Q: How can a binder grip a surface where nonpolar strand residues lie among charged side chains and loops rich in glycine and proline? That is the problem at this site on a DNA-binding response regulator from Hyphomicrobiales, and the binder is a nanobody.

The target, possibly one domain of the protein, is: MDEPSGGARILVVVPDAPIRQSLRFVLEAEGYGVLSLDQLPSPTTPGPGNDAGFDCAVVDEDTIASLPGGWQRLRSSGLPLILLVDRLGDGAVDGVRSVQKPLLGSALIEAVRISLRDRDHRPNGAAT

The starting nanobody is: EVQLVESGGGLVQAGGSLRLSCVASGITSDNYLIAWYRQPPGNERDWVATIYEDDTLYADSVKGRFTVSRDNAKNTLYLQMNSLEPEDTATYYCWDYWNDIWGQGTLVTVSS

Predicted complex (target, then binder):
Amino acid sequence: MDEPSGGARILVVVPDAPIRQSLRFVLEAEGYGVLSLDQLPSPTTPGPGNDAGFDCAVVDEDTIASLPGGWQRLRSSGLPLILLVDRLGDGAVDGVRSVQKPLLGSALIEAVRISLRDRDHRPNGAAT
Amino acid sequence: EVQLVESGGGLVQAGGSLRLSCVASGITSDNYLIAWYRQPPGNERDWVATIYEDDTLYADSVKGRFTVSRDNAKNTLYLQMNSLEPEDTATYYCWDYWNDIWGQGTLVTVSS
Repeated sequence: MDEPSGGARILVVVPDAPIRQSLRFVLEAEGYGVLSLDQLPSPTTPGPGNDAGFDCAVVDEDTIASLPGGWQRLRSSGLPLILLVDRLGDGAVDGVRSVQKPLLGSALIEAVRISLRDRDHRPNGAAT
Repeated sequence: EVQLVESGGGLVQAGGSLRLSCVASGITSDNYLIAWYRQPPGNERDWVATIYEDDTLYADSVKGRFTVSRDNAKNTLYLQMNSLEPEDTATYYCWDYWNDIWGQGTLVTVSS
């Protein structure tokens, strides 16, 4: 009962193919399903919570500068987000966890676990 | 303009199989992200499966029984549904994630 069968499903949006492939390997090794993209998706607006089955998204900050509108729509989707950054503290986004590139091992996995746990225990948690 | 048309729905007995099609027109690349949803009578739409290139994801309730595939030459995605149960009764929709476009749906009824 405590361990979900099938595992959670993670959207990865990273333009750099080697980084994208590395993230897939790390996340799949932890039992997550992964769907990876090289560009930001079009969020569902007025999308009624349709998220193509994703439970969490890992997005490279490099995609925000090229598609700022796509980022804003993804933020409004309600999907837990993790932002991959070159330096922690640069371009901090309120309410979004950051993980520093290229150190994407245990720090990324911990961020994903926390994001999924917060979603499960607090269906629509209060902002702080 | 992207358009999606589902077909292949019908009445099938429990334990049976059915294959749904989603024909996509107006898509300008082979790299389109399509999700299958279903709406049981009187309920909300539930996510079923997603496909992008070679990546597929499945809801736990259908994993092992349903398979998504595509035929790029025909711009068609398929949902192969095996070991059907009455709880699979629903209108099935395909959805283009990039353009936020839904098909009209195709009804699947699974009788006991």

A: The structures and outcomes here are all computed, so any effect on binding is at best a plausible estimate and has not been measured. Numbering runs sequentially along each chain and follows no antibody scheme. Each trial alters the parent, meaning the best nanobody so far, and is compared with it.

Q: What does L to Q at position 57, in CDR2, do?

A: It ranks far lower. The parent's L57 rests against target R9, G33, L35 and F54, whereas the variant cannot be placed on the target with confidence. Glutamine has similar reach, but its polar amide probably suits this largely nonpolar patch poorly.

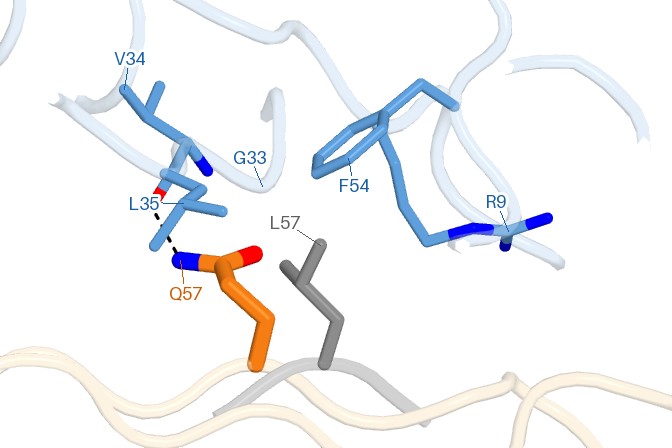
L to Q at position 57, with the old side chain gray, the new one orange, and target R9, G33, V34, L35 and F54 blue. Throughout, dashed lines are the polar contacts of just the one model drawn; the discussion ignores those that don't recur across predictions.

Q: And D to L at position 55, in the same loop?

A: That design ranks lower. Binder D55 forms a salt bridge with target R24, hydrogen-bonds to the backbone of target S36 and touches target L35. Leucine keeps only the L35 contact. Elsewhere, binder Y97 gains packing and a hydrogen bond with target N50, while binder A35 loses target A52. The missing polar links are the likely cost.

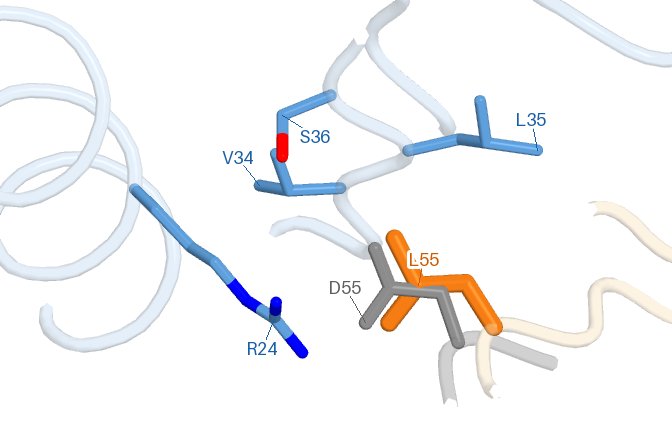
D to L at position 55, beside target R24, L35 and S36.

Q: Suppose L to G at position 33, Y to W at position 52 and D to N at position 100 come together?

A: The result ranks far lower, with no reliable placement. In the parent, L33 of CDR1 and Y52 of CDR2 both lean on target L35, and Y52 also reaches target L37. D100 of CDR3 only grazes the target loop from T44 to P46. Glycine may leave a cavity and tryptophan may crowd the strand, but their effects cannot be separated.

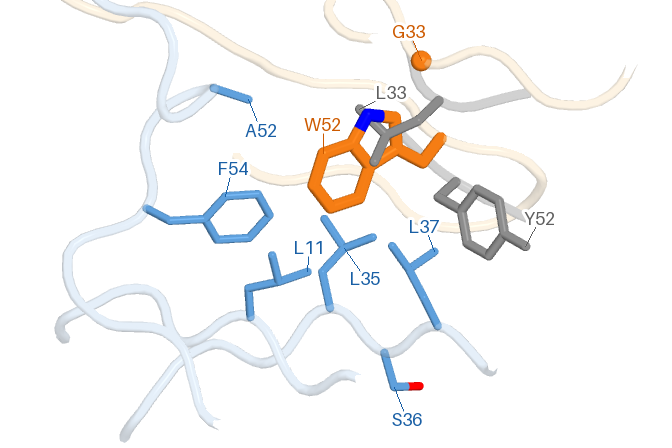
Y to W at position 52 and L to G at position 33, near target L35, L37 and F54.

Q: What about A to S at position 35, D to G at position 55 and L to I at position 57?

A: This also ranks far lower, and the complex is too uncertain to read. Serine puts a hydroxyl where binder A35, in CDR1, meets target A52. Glycine removes the carboxylate that pairs with target R24, and isoleucine reshapes the side chain facing target L35 and F54. Any of them could contribute.

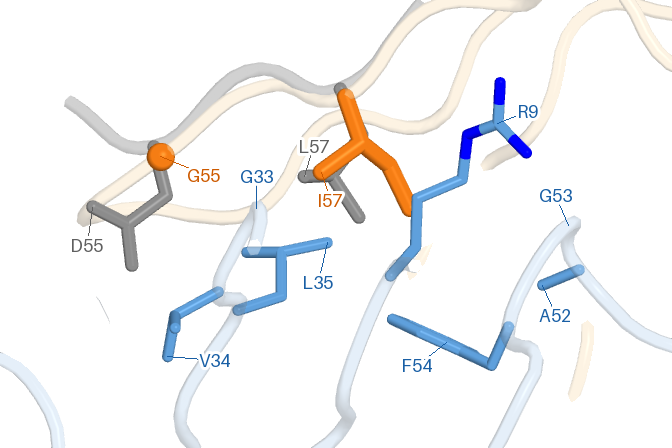
L to I at position 57 and D to G at position 55, with target R9, G33, L35 and F54.

Q: How does L to V at position 57 fare alone?

A: Far lower, so the starting design remains the parent. No dependable pose emerges. Valine is nonpolar, but it is shorter than leucine and branches next to the backbone, which suggests that covering the patch from target R9 to F54 takes reach and shape as well as hydrophobicity.

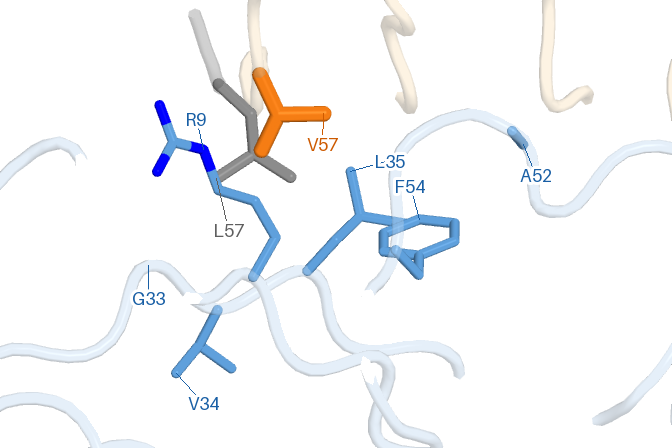
L to V at position 57, facing target R9, G33, L35 and F54.

Q: What comes of Y to H at position 52?

A: It ranks higher and becomes the parent. Histidine lies against target L35 and L37 just as tyrosine does, so these contacts do not explain the gain. A smaller ring may simply sit more easily along the strand.

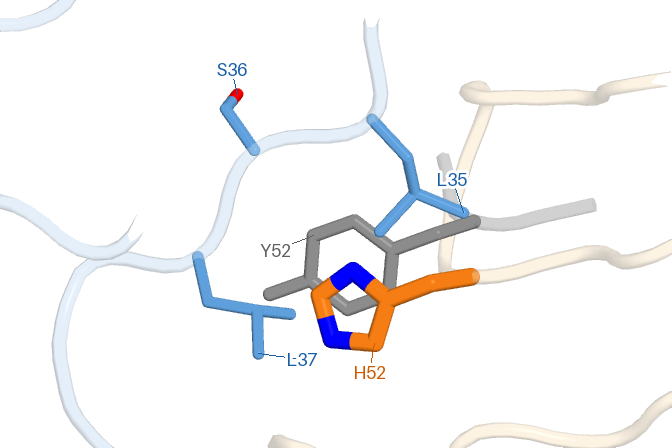
Y to H at position 52, alongside target L35, S36 and L37.

Q: With H52 in place, what about N to E at position 31, L to A at position 57 and D to Q at position 100?

A: The combination ranks far lower and has no trustworthy pose. The parent's N31, in CDR1, only skims target L37 to Q39 and P41, and its D100 is similarly peripheral. Alanine removes most of the side chain that covers target L35 and F54. That is the natural suspect given the valine result, though this trial does not isolate it.

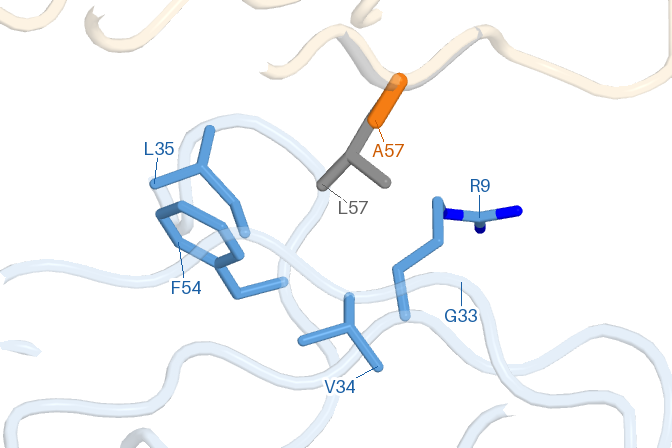
L to A at position 57, laid onto the parent's pose, with target R9, G33, L35 and F54.

Q: And L to H at position 57?

A: Histidine there ranks far lower. Leucine's contacts with target R9, G33, L35 and F54 give way to an uncertain arrangement. Histidine has ample bulk, so its polarity or its shape is the more plausible difficulty.

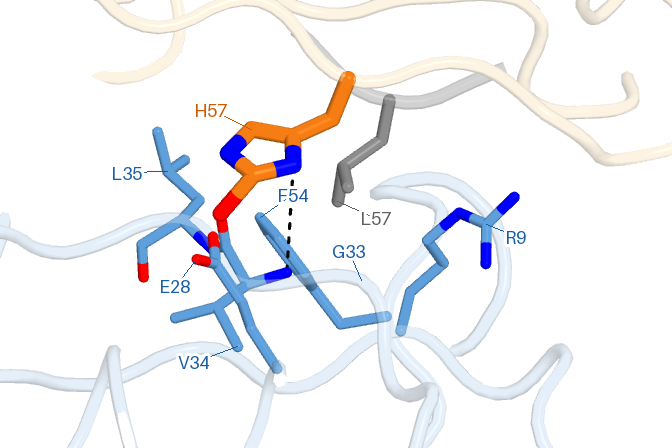
L to H at position 57, among target R9, E28, G33, L35 and F54.

Q: What happens with D to V at position 55?

A: The variant ranks lower. Valine still touches target L35 but gives up the salt bridge to target R24 and the hydrogen bonds to target S36. As with leucine, that nonpolar contact apparently cannot replace what the carboxylate supplies.

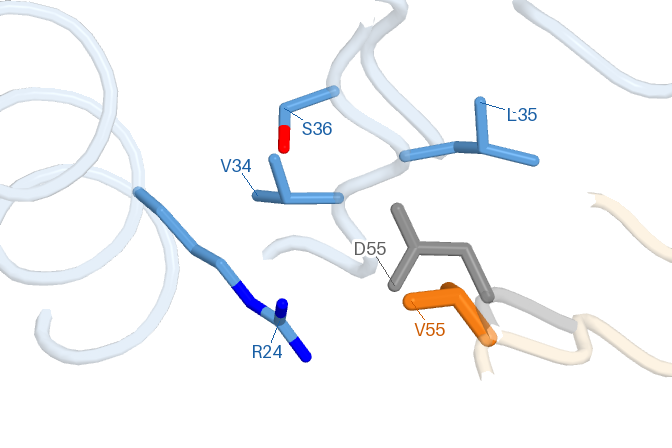
D to V at position 55, next to target R24, L35 and S36.

Q: How about N to D at position 99, in CDR3?

A: It ranks about level with the parent and is not kept. Binder N99 hydrogen-bonds to the backbone of target T44, while aspartate only brushes target T44 and R73. Binder L57 also picks up target V34. Either the hydrogen bond matters little or the small changes cancel.

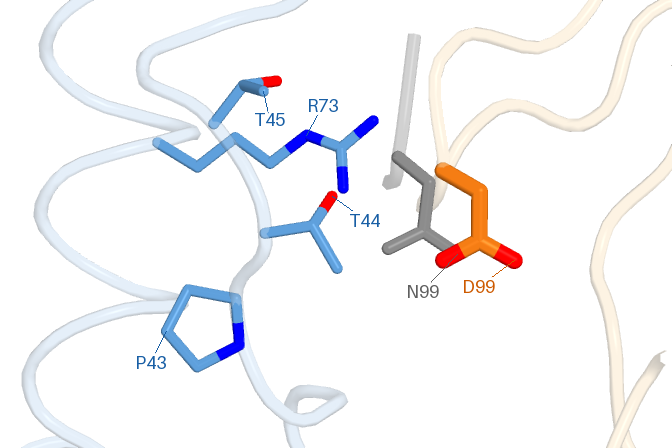
N to D at position 99, near target P43, T44, T45 and R73.

Q: What follows from L to F at position 57, Y to L at position 58 and D to N at position 100?

A: The rank is essentially unchanged, and the parent stays. Phenylalanine retains leucine's partners and adds target V34. Binder position 58, in CDR2, loses its faint touch on target R9, and binder N100 settles against target P48, which aspartate hardly reaches. At least in this company, position 57 seems to accept a large nonpolar ring.

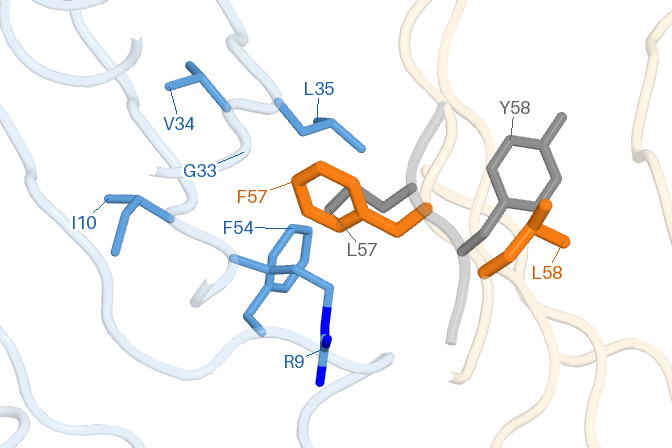
L to F at position 57 and Y to L at position 58, with target R9, V34, L35 and F54.

Q: What does W to Q at position 95, in CDR3, do?

A: This ranks higher, and Q95 joins H52 in the parent. Tryptophan presses against target N50 and A52, whereas glutamine makes only glancing contact with target N50 and R73. Around it, binder Y97 gains a hydrogen bond to the backbone of target N50, binder N99 meets target P43, and binder Y37 loses its contact with target N50. Removing bulk may let CDR3 and the target loop settle together better, since the new side chain contributes little directly.

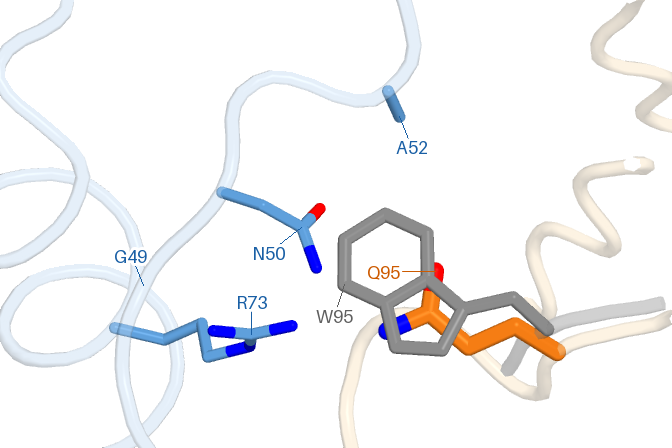
W to Q at position 95, beside target G49, N50, A52 and R73.

Q: And S to W at position 29, H to W at position 52 and D to T at position 55?

A: Together they rank far lower. Binder S29, in CDR1, hardly reaches target P41, and tryptophan there finds no steady partner. Binder W52 keeps target L35 and L37 and adds a hydrogen bond to the backbone of target S36. Binder T55 keeps target L35 but loses R24 and S36. Elsewhere, binder D100 gains a salt bridge with target R73, while contacts with target P41 and P43 are lost. Losing D55 plausibly contributes, but the size of the drop cannot be assigned to one substitution.

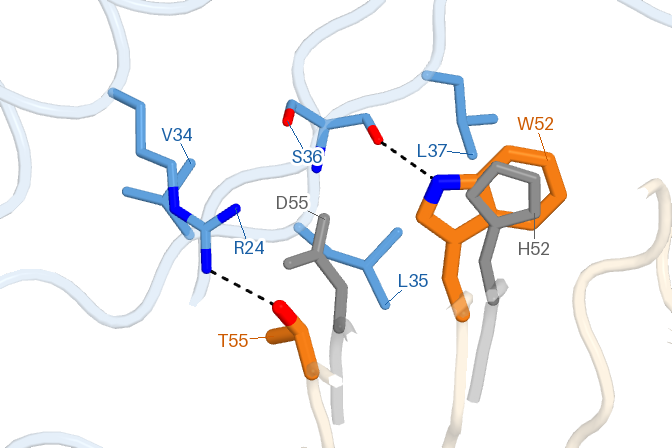
D to T at position 55 and H to W at position 52, along target R24, L35, S36 and L37.

Q: What about D to I at position 55, L to F at position 57 and W to V at position 98?

A: That set ranks higher, and all three pass into the parent. Binder I55 trades the salt bridge and the hydrogen bonds to target S36 for packing against target R24, while still touching L35. Binder F57 gains target V34 and loses F54.

In CDR3, W98 spreads over target L37, L40, P41, G70, R73 and L74. Valine keeps only the packing with L37, but its backbone hydrogen-bonds to target R73 and to the backbone of target S42. Binder N99 also bonds to S42. Binder Y97 gains target P41 and F54 while losing its bond to N50, and binder N31 and H52 let go of target P41 and L37, respectively. The smaller residue may let the CDR3 backbone approach more closely, although no substitution here can take the credit alone.

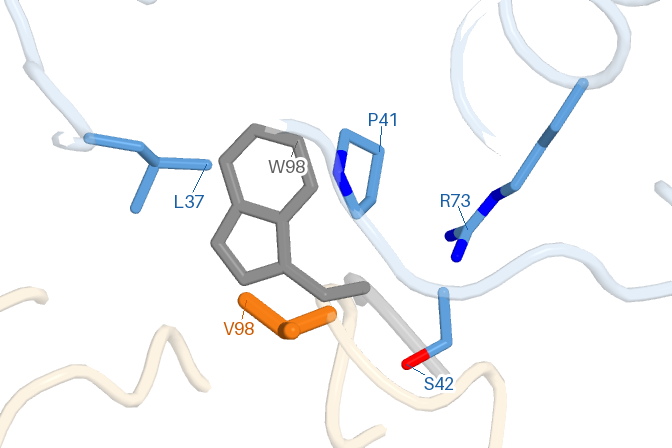
W to V at position 98, with the old binder laid onto the new pose, near target L37, P41, S42 and R73.

Q: How do N to D at position 31, T to V at position 50 and I to L at position 55 fare?

A: They rank far lower, with no convincing placement. The parent's N31 hydrogen-bonds to target D38, so aspartate would bring like charges together. Its T50, in CDR2, bonds to the backbone of target A52, and valine lacks the hydroxyl for that. Leucine also alters the shape presented to target R24 and L35. Each is a possible cause.

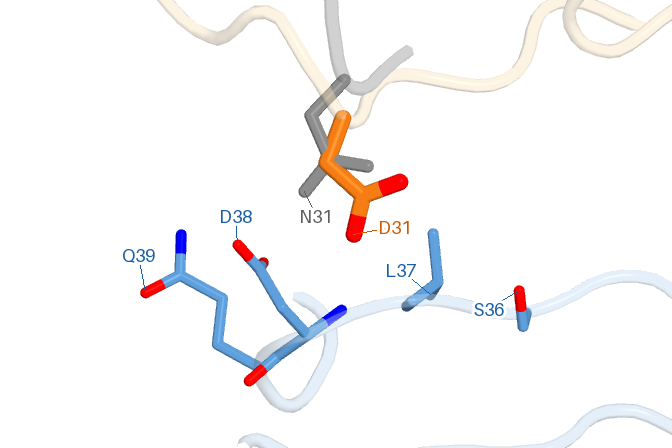
N to D at position 31, laid onto the parent's pose, by target L37, D38 and Q39.

Q: And L to M at position 33, Q to L at position 95 and Y to L at position 97?

A: This design ranks far lower, and its pose is unresolved. In the parent, L33 contacts target L35 and F54, and Q95 just grazes target N50. Binder Y97 lies across target P41, D51, A52 and F54, with its backbone bonded to target R73. Losing that broad ring could be costly, but the other substitutions may share the blame.

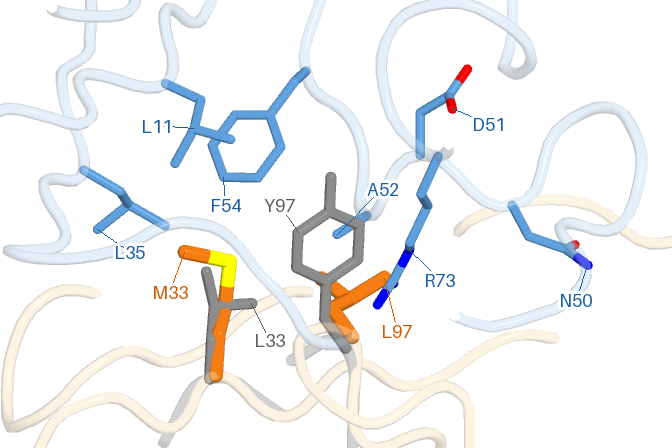
Y to L at position 97 and L to M at position 33, laid onto the parent's pose, with target L35, D51, A52 and F54.

Q: Which design comes out best overall?

A: The one with Y to H at position 52, D to I at position 55, L to F at position 57, W to Q at position 95 and W to V at position 98. It ranks far higher than the start, and its interface is predicted with confidence.

Its sequence is: EVQLVESGGGLVQAGGSLRLSCVASGITSDNYLIAWYRQPPGNERDWVATIHEDITFYADSVKGRFTVSRDNAKNTLYLQMNSLEPEDTATYYCQDYVNDIWGQGTLVTVSS

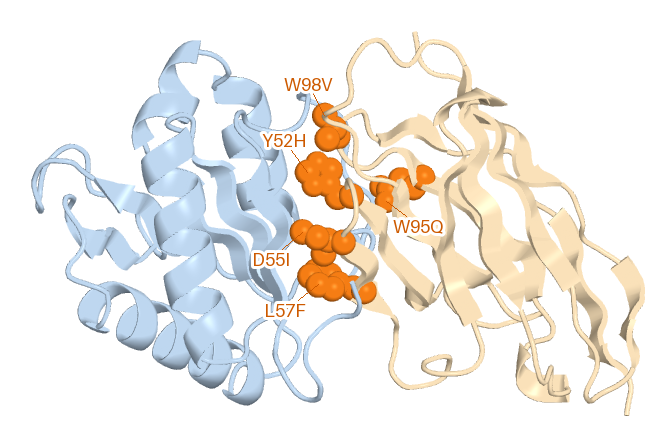
The whole final complex, with the target pale blue, the binder pale orange and the side chains that differ from the start as orange spheres.

Q: So what does this target want from a binder?

A: The predictions favor a mostly nonpolar cover over target L35, supplied by binder L33, H52, I55 and F57. Position 57 suits leucine or, in the combinations seen, phenylalanine, and position 52 does better with histidine than tyrosine. At position 55, aspartate paired with target R24 beats leucine or valine, while isoleucine succeeds as part of a set with F57 and V98.

The target's loops are modelled as taking hydrogen bonds. Binder T50 and the framework residues Y37 and W47 bond to the backbone of target A52, binder N31 to target D38, and binder V98 and N99 to target S42. In CDR3, the favored design keeps the ring of Y97 between smaller residues at positions 95 and 98, though only the gain at 95 is isolated.

The clearest things to avoid are short or polar side chains at position 57. On the weaker evidence of combined substitutions, the predictions also favor keeping tryptophan out of position 52 and leaving binder N31, L33, T50 and Y97 in place.